# Side-chain replacements in an antibody Fv against a mycobacterial TPM domain

The binder, an antibody Fv, covers a largely helical surface of a TPM domain-containing protein from Mycobacterium. The light chain lies across helices in the target's C-terminal part, while the heavy chain reaches an N-terminal helix and the C-terminal tail.

Target sequence: MLSPDERREVERALAALRDGRGIRLWVVYVKDFGGLKPFRWAEDTMRANGFGETDAILAVATEDRTFSFRVPGAAINGTGIDVETIRRDGIGPAVARREWPRAAIAAARGLNMTPG

Starting design: VH: QVQLQQSDAELVKPGASVKISCKASGYPVTSYYIHWVKQKPEQGLEWIGYILIKSGNTKYNEKFKGKATLTADKSSSTAYMQLNSLTSEDSAVYFCKMSFQAYWGQGTTLTVSS VL: DIVMTQSQKFMSTSLGNRVSVTCKASQNVYYFLAWFQQKPGQSPKTLIYSASKRASGVPDRFTGSGSGTDFTLTINNVQSEDLAEYFCQQAFSETLTFGGGTKLEIK

In silico complex, binder last:
Amino acid sequence: MLSPDERREVERALAALRDGRGIRLWVVYVKDFGGLKPFRWAEDTMRANGFGETDAILAVATEDRTFSFRVPGAAINGTGIDVETIRRDGIGPAVARREWPRAAIAAARGLNMTPG
Amino acid sequence: QVQLQQSDAELVKPGASVKISCKASGYPVTSYYIHWVKQKPEQGLEWIGYILIKSGNTKYNEKFKGKATLTADKSSSTAYMQLNSLTSEDSAVYFCKMSFQAYWGQGTTLTVSS
Amino acid sequence: DIVMTQSQKFMSTSLGNRVSVTCKASQNVYYFLAWFQQKPGQSPKTLIYSASKRASGVPDRFTGSGSGTDFTLTINNVQSEDLAEYFCQQAFSETLTFGGGTKLEIK
Repeated sequence: MLSPDERREVERALAALRDGRGIRLWVVYVKDFGGLKPFRWAEDTMRANGFGETDAILAVATEDRTFSFRVPGAAINGTGIDVETIRRDGIGPAVARREWPRAAIAAARGLNMTPG
Repeated sequence: QVQLQQSDAELVKPGASVKISCKASGYPVTSYYIHWVKQKPEQGLEWIGYILIKSGNTKYNEKFKGKATLTADKSSSTAYMQLNSLTSEDSAVYFCKMSFQAYWGQGTTLTVSS
Repeated sequence: DIVMTQSQKFMSTSLGNRVSVTCKASQNVYYFLAWFQQKPGQSPKTLIYSASKRASGVPDRFTGSGSGTDFTLTINNVQSEDLAEYFCQQAFSETLTFGGGTKLEIK
């Protein structure tokens, strides 16, 4: 469950990403993906909602503990951001542990990191 | 590429206030959270708070509420930290740093001495 | 707040040796862990970000490992310029927290 503090922290992380990188990260929690593969569900949702070149999505199926994290190449080209690291080491572990707000924070923080 | 340039060292008397600056420059400079960190001699690093230069939005460590006030000037890309009612416990080196980035300011030494 | 603990305050070694500096987080910070080097009289310098990735210009004798709550900075082939204090910092929370530091002395 999202506490009020957790909800505010997620919202601040999403705002910081928007301000810092110009990326709008959409976070969607659903019960399941209705039989669709996570990647297809996310792509269909992006298309249906007219996502632009800097719109990313984190879709999480909470009962299945699966997710899709889709980041347009244009949003991160030249940044050195490793989206697979974000999936494997941030979002995946959070989803597996049913830590729903932390999955969103890991996605937003990962996209807003500057490789040093 | 990116630089955080802090104001010079300060020597002040107890009870006074001081305002330390942190100017962000370099490519790219758009919207950055600037964090402030305190380091006393032979002690660790202590987070004070952050400010988003673009909006002026802040968050403080509860320990520093009332002691520190964070402000910013968007036109000059400069963050400020004012420390009030100074005591010897406020004597430290103060750093600014960018959120999630590798960039640290050079530090500003504050000495509070009677 | 997420507490970062560096259990060793001081370490002493000789040139060419390998040393390991440890850092424990009070809760899962995933891979959002950085290591800083601070030489006397200087500001901190980032060595490692994302738990294991070296910052630009950092020699490959510095390596970071770990995830979740247990992290290690390893310095291979210690050089005289490695005389410094080493701090960990978690970057998972917006409220930054730092380890207490580990001072490395070279005999």

Residues are numbered sequentially along each chain rather than by an antibody scheme. All structures and outcomes are computed, and none is measured experimentally. Each step makes one replacement in the template, the best design up to that point.

## Light Phe92Asp

Light Phe92, in CDR-L3, rests against target Arg102, Ile105 and Ala106, and its backbone hydrogen-bonds to Arg109. The binder with Phe92Asp is predicted to be far weaker than the template. It has no reliable modelled pose. A small carboxylate probably cannot replace the ring on this partly nonpolar patch, despite the nearby arginines.

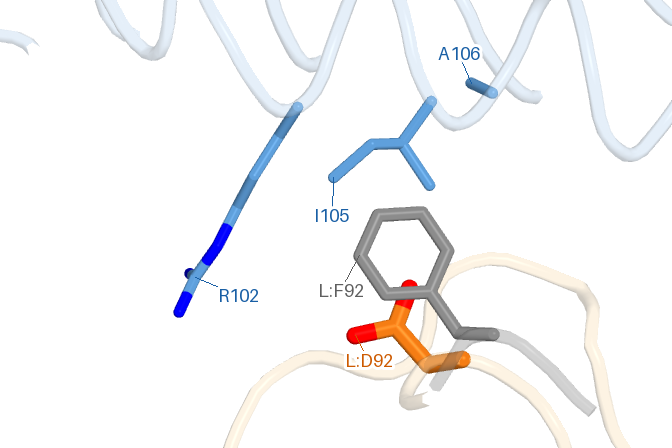
Light Phe92Asp laid onto the template's pose, with the old side chain gray, the new one orange, and target Arg102, Ile105 and Ala106 blue. Throughout, dashed lines are the polar contacts of just the one model drawn; the discussion ignores those that don't recur across predictions.

## Light Ala55Gly

Light Ala55, in CDR-L2, only grazes target Gly116. Predicted affinity for the Ala55Gly variant goes down. The glycine makes no stable target contact, and losing the methyl group may loosen the loop.

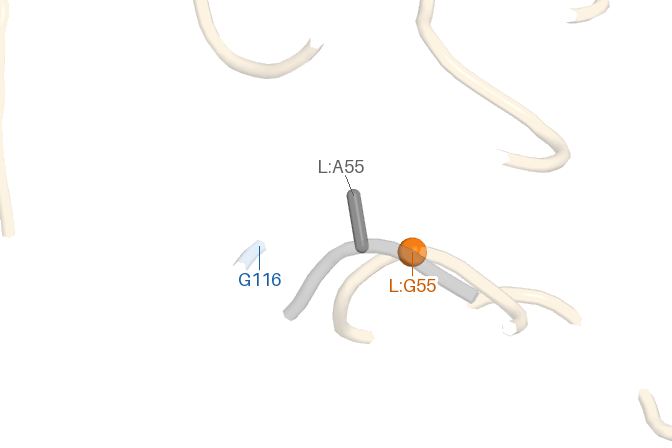
Light Ala55Gly beside target Gly116.

## Light Ala91Ser

Light Ala91, in CDR-L3, makes marginal contact with target Arg109. Replacing it with serine greatly worsens predicted binding. The complex cannot be modelled with confidence. The slight original contact does not explain this, although a hydroxyl may be unwelcome in a site that prefers nonpolar groups.

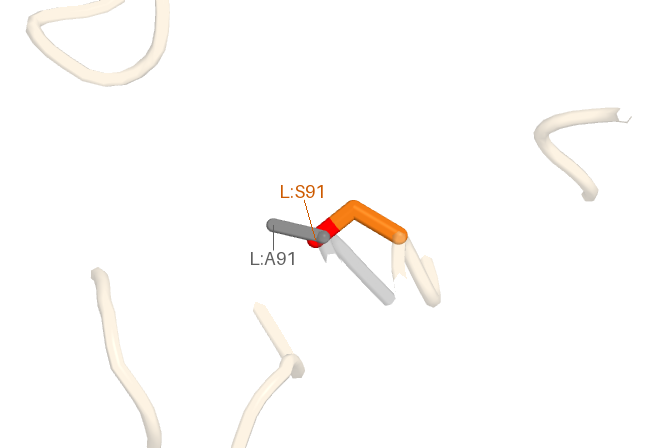
Light Ala91Ser laid onto the template's pose, with no target residue close enough to draw.

## Heavy Ser99Gly

Heavy Ser99, a CDR-H3 residue with no stable target contact, is changed to glycine. The predicted outcome is an improvement, and the variant becomes the template. Gly99 has no consistent contact either, so direct interactions do not account for the gain.

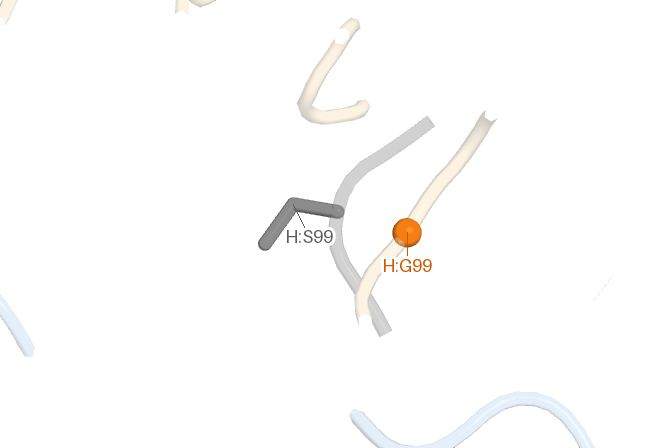
Heavy Ser99Gly, with no target residue close enough to draw.

## Light Ala91Trp

Light Ala91, at the edge of target Arg109, is now replaced with tryptophan. Predicted affinity improves over the template, and Trp91 is carried forward. The indole lies against target Met113, taking over from light Phe32. Light Asn28 gains a backbone hydrogen bond to target Arg102, while heavy Ser31 loses contacts with target Asp19 and Gly20. Together with the serine result, this suggests that the site has room to spare and rewards nonpolar surface.

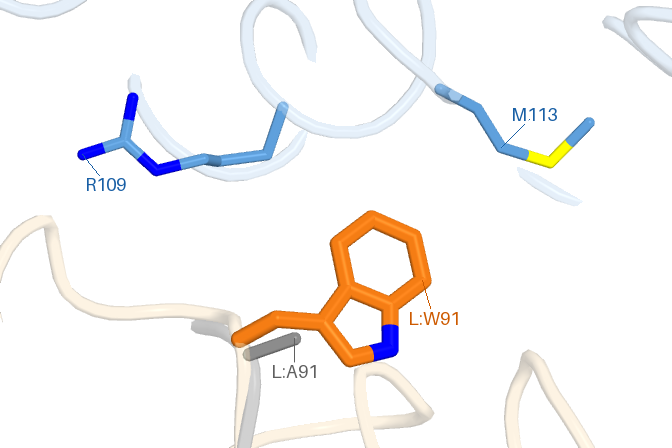
Light Ala91Trp with target Arg109 and Met113.

## Light Tyr30Phe

Light Tyr30, in CDR-L1, lies over target Pro93, Ala94 and Arg102 and hydrogen-bonds to Glu99. The binder with Tyr30Phe is predicted to be comparable to the template, which keeps tyrosine. Phenylalanine preserves the packing without the hydrogen bond, so the hydroxyl appears dispensable.

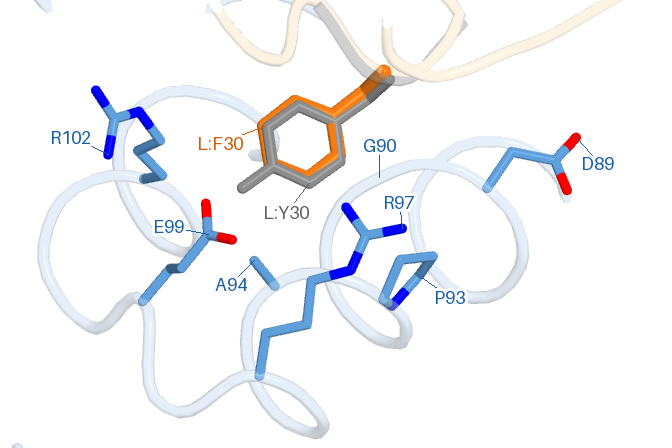
Light Tyr30Phe with target Pro93, Ala94, Glu99 and Arg102.

## Light Ser56Glu

Light Ser56, in CDR-L2, brushes Gly116, the last residue of the target sequence. Predicted affinity for the Ser56Glu variant falls sharply. No dependable pose emerges, so the cause is uncertain, but a longer, acidic side chain may crowd or repel the target's C-terminus.

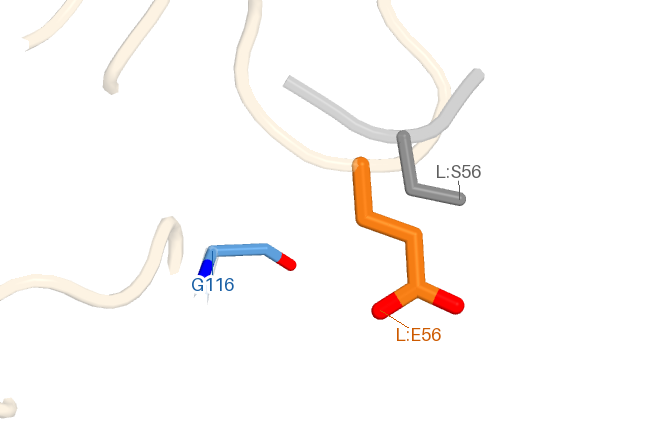
Light Ser56Glu laid onto the template's pose, beside target Gly116.

## Light Tyr31Leu

Light Tyr31, in CDR-L1, covers target Thr85, Asp89 and Gly90. Leucine here makes predicted binding much worse. The variant cannot be placed reliably on the target. Glycine leaves a flat stretch of helix, which a ring probably covers better than a shorter, branched side chain.

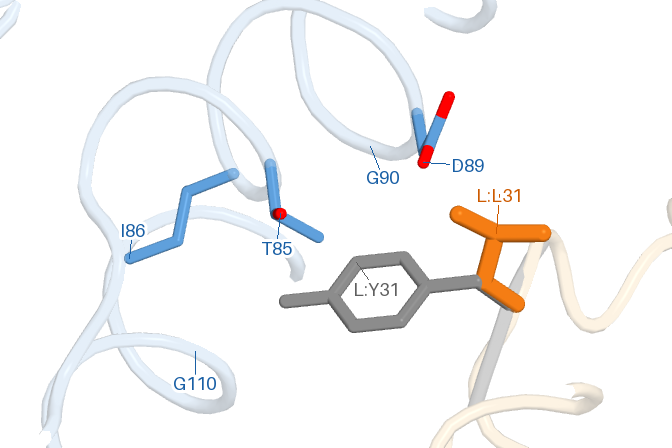
Light Tyr31Leu laid onto the template's pose, with target Thr85, Asp89 and Gly90.

## Heavy Phe100Asp

Heavy Phe100, in CDR-H3, now only skims target Asn112 and Thr114, and is changed to aspartate. The result is an improvement in predicted binding, and Asp100 joins the template. It forms a salt bridge with target Arg109, and light Trp91 gains a backbone hydrogen bond to the same arginine. Heavy Gln101 and Ala102 lose contact with target Thr114. Trading an underused ring for a charge pair probably outweighs those losses.

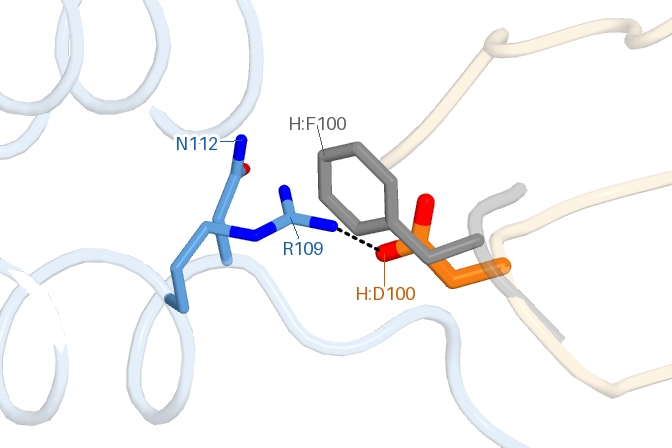
Heavy Phe100Asp with target Arg109 and Asn112.

## Heavy Asp100Glu

Heavy Asp100, the partner of target Arg109, is lengthened to glutamate. Predicted affinity stays at about the template's level, and aspartate remains. Glu100 keeps the salt bridge and also leans against the arginine, while light Tyr30 loses contact with target Gly90. The charge seems to matter more than the length.

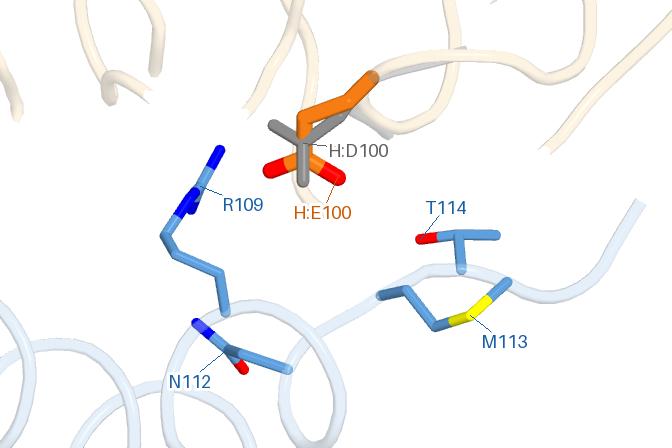
Heavy Asp100Glu with target Arg109, Asn112, Met113 and Thr114.

## Light Tyr30Val

Light Tyr30 spans target Gly90, Pro93, Ala94 and Arg102 and bonds to Glu99. The binder with Tyr30Val is predicted to be much weaker than the template. Valine reaches only Gly90 and Arg102. Light Asn28 picks up contacts with target Glu99 and Arg102, but light Gln27, Tyr31 and Phe92 lose theirs with target Arg102, Thr85 and Ala106, respectively. Since phenylalanine is tolerated, the likely deficit is the ring over Pro93 and Ala94.

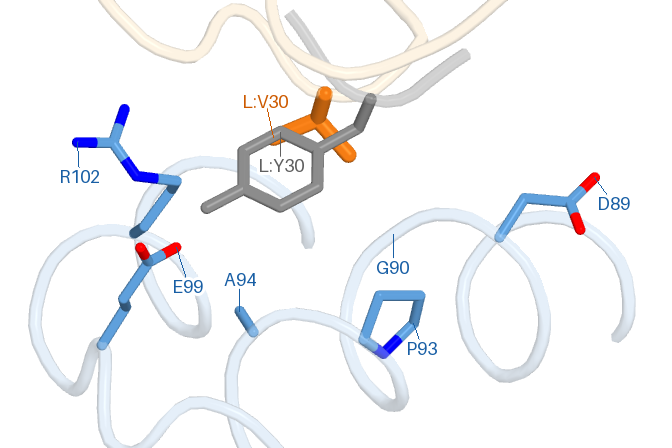
Light Tyr30Val with target Gly90, Pro93, Ala94, Glu99 and Arg102.

## Heavy Ser31Lys

Heavy Ser31, in CDR-H1, lightly contacts target Gly20 and Thr114. Predicted affinity for the Ser31Lys variant stays about the same, and the template is unchanged. Lysine merely grazes Gly20, while heavy Ala102 regains contact with target Thr114. This peripheral position appears to contribute little with either residue.

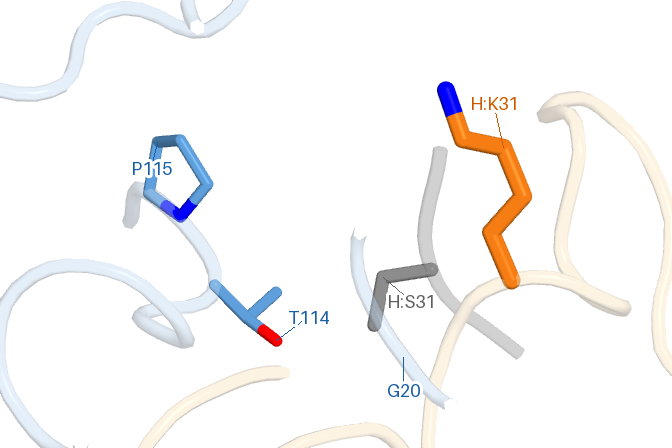
Heavy Ser31Lys with target Gly20, Thr114 and Pro115.

## Heavy Gly99His

Heavy Gly99 now sits in faint contact with target Thr114. Histidine here leaves predicted binding roughly as it is, so glycine stays. His99 presses against target Arg109 and hydrogen-bonds to it, and heavy Asp100 bonds to the backbone of target Thr114. Heavy Tyr33 loses hydrogen bonds to target Ala16 and Asn112 but now rests on Ala16, and heavy Lys54 replaces Leu52 against target Asp19. These gains and losses may cancel. Small size alone evidently does not explain glycine's advantage over serine.

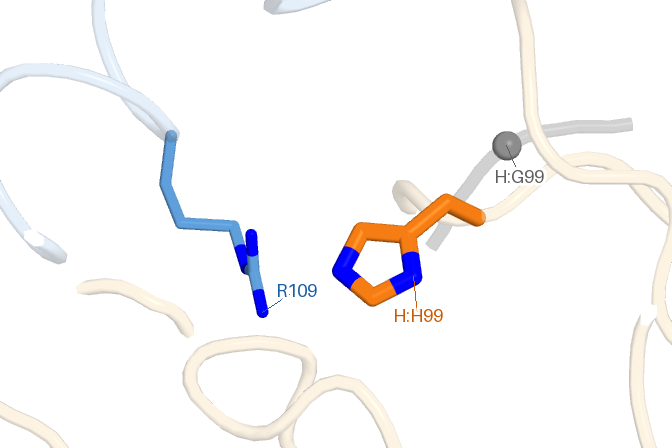
Heavy Gly99His with target Arg109, the template laid onto the variant's pose.

## Light Phe32Met

Light Phe32, in CDR-L1, sits against target Ala106, Arg109 and Gly110, and is changed to methionine. The outcome is no appreciable change in predicted binding, and the template keeps phenylalanine. Met32 retains Ala106 and Arg109 but not Gly110, and light Tyr30 gains a hydrogen bond to target Arg102. A flexible nonpolar side chain seems sufficient here.

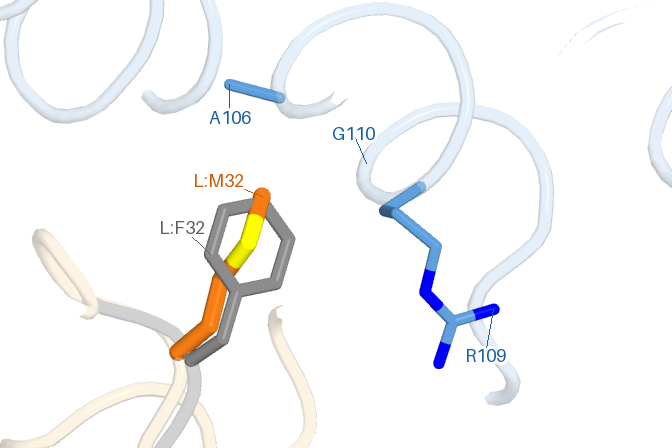
Light Phe32Met with target Ala106, Arg109 and Gly110.

## Light Tyr30Lys

Light Tyr30, which covers target Gly90, Pro93, Ala94 and Arg102 and bonds to Glu99, is replaced with lysine. Predicted affinity is greatly diminished versus the template. The binder adopts a different pose, with Lys30 against target Gly22 instead of pairing with Glu99. As with valine, loss of the ring is the probable cause, and a positive charge near Arg102 may add to it.

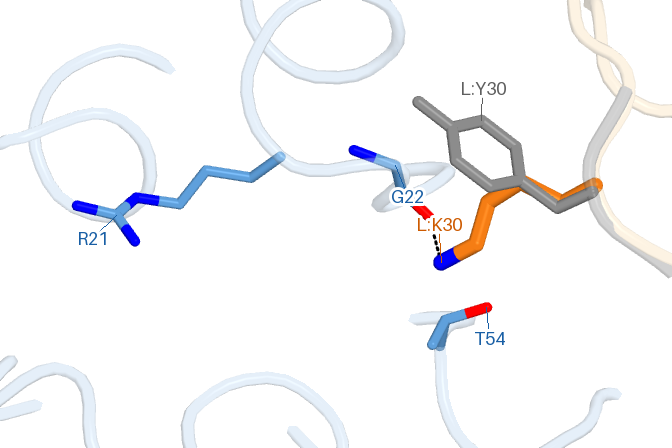
Light Tyr30Lys with target Arg21, Gly22 and Thr54, the template laid onto the variant's pose.

## The resulting design

The best design carries heavy Ser99Gly, heavy Phe100Asp and light Ala91Trp. It is predicted to bind far better than the starting design, and its interface is modelled with confidence.

Final design: VH: QVQLQQSDAELVKPGASVKISCKASGYPVTSYYIHWVKQKPEQGLEWIGYILIKSGNTKYNEKFKGKATLTADKSSSTAYMQLNSLTSEDSAVYFCKMGDQAYWGQGTTLTVSS VL: DIVMTQSQKFMSTSLGNRVSVTCKASQNVYYFLAWFQQKPGQSPKTLIYSASKRASGVPDRFTGSGSGTDFTLTINNVQSEDLAEYFCQQWFSETLTFGGGTKLEIK

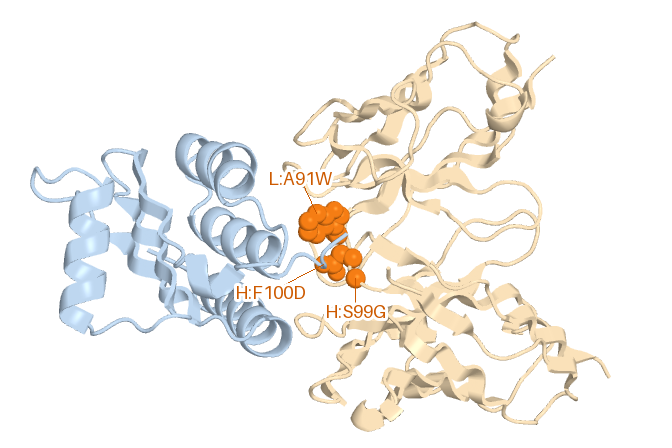
The final complex, with the target pale blue, the binder pale orange, and side chains that differ from the start as orange spheres.

## What the target wants from a binder

The predictions favor aromatic side chains over the target's helices: tyrosine or phenylalanine at light 30 over Pro93 and Ala94, tyrosine at light 31 over Thr85, Asp89 and Gly90, and phenylalanine at light 92 over Arg102, Ile105 and Ala106. They also favor tryptophan at light 91 against target Met113, and either acidic residue at heavy 100 to pair with target Arg109. Light 32 accepts phenylalanine or methionine, heavy 31 accepts serine or lysine, and heavy 99 does about as well with histidine as with glycine.

The predictions argue against valine or lysine at light 30, leucine at light 31, serine at light 91 and aspartate at light 92. Near the target's C-terminus, they favor keeping light Ala55 and Ser56 over glycine and glutamate, respectively. Overall, a charge appears useful where it replaces a lightly engaged residue and finds a partner, and costly where it displaces a well-packed ring.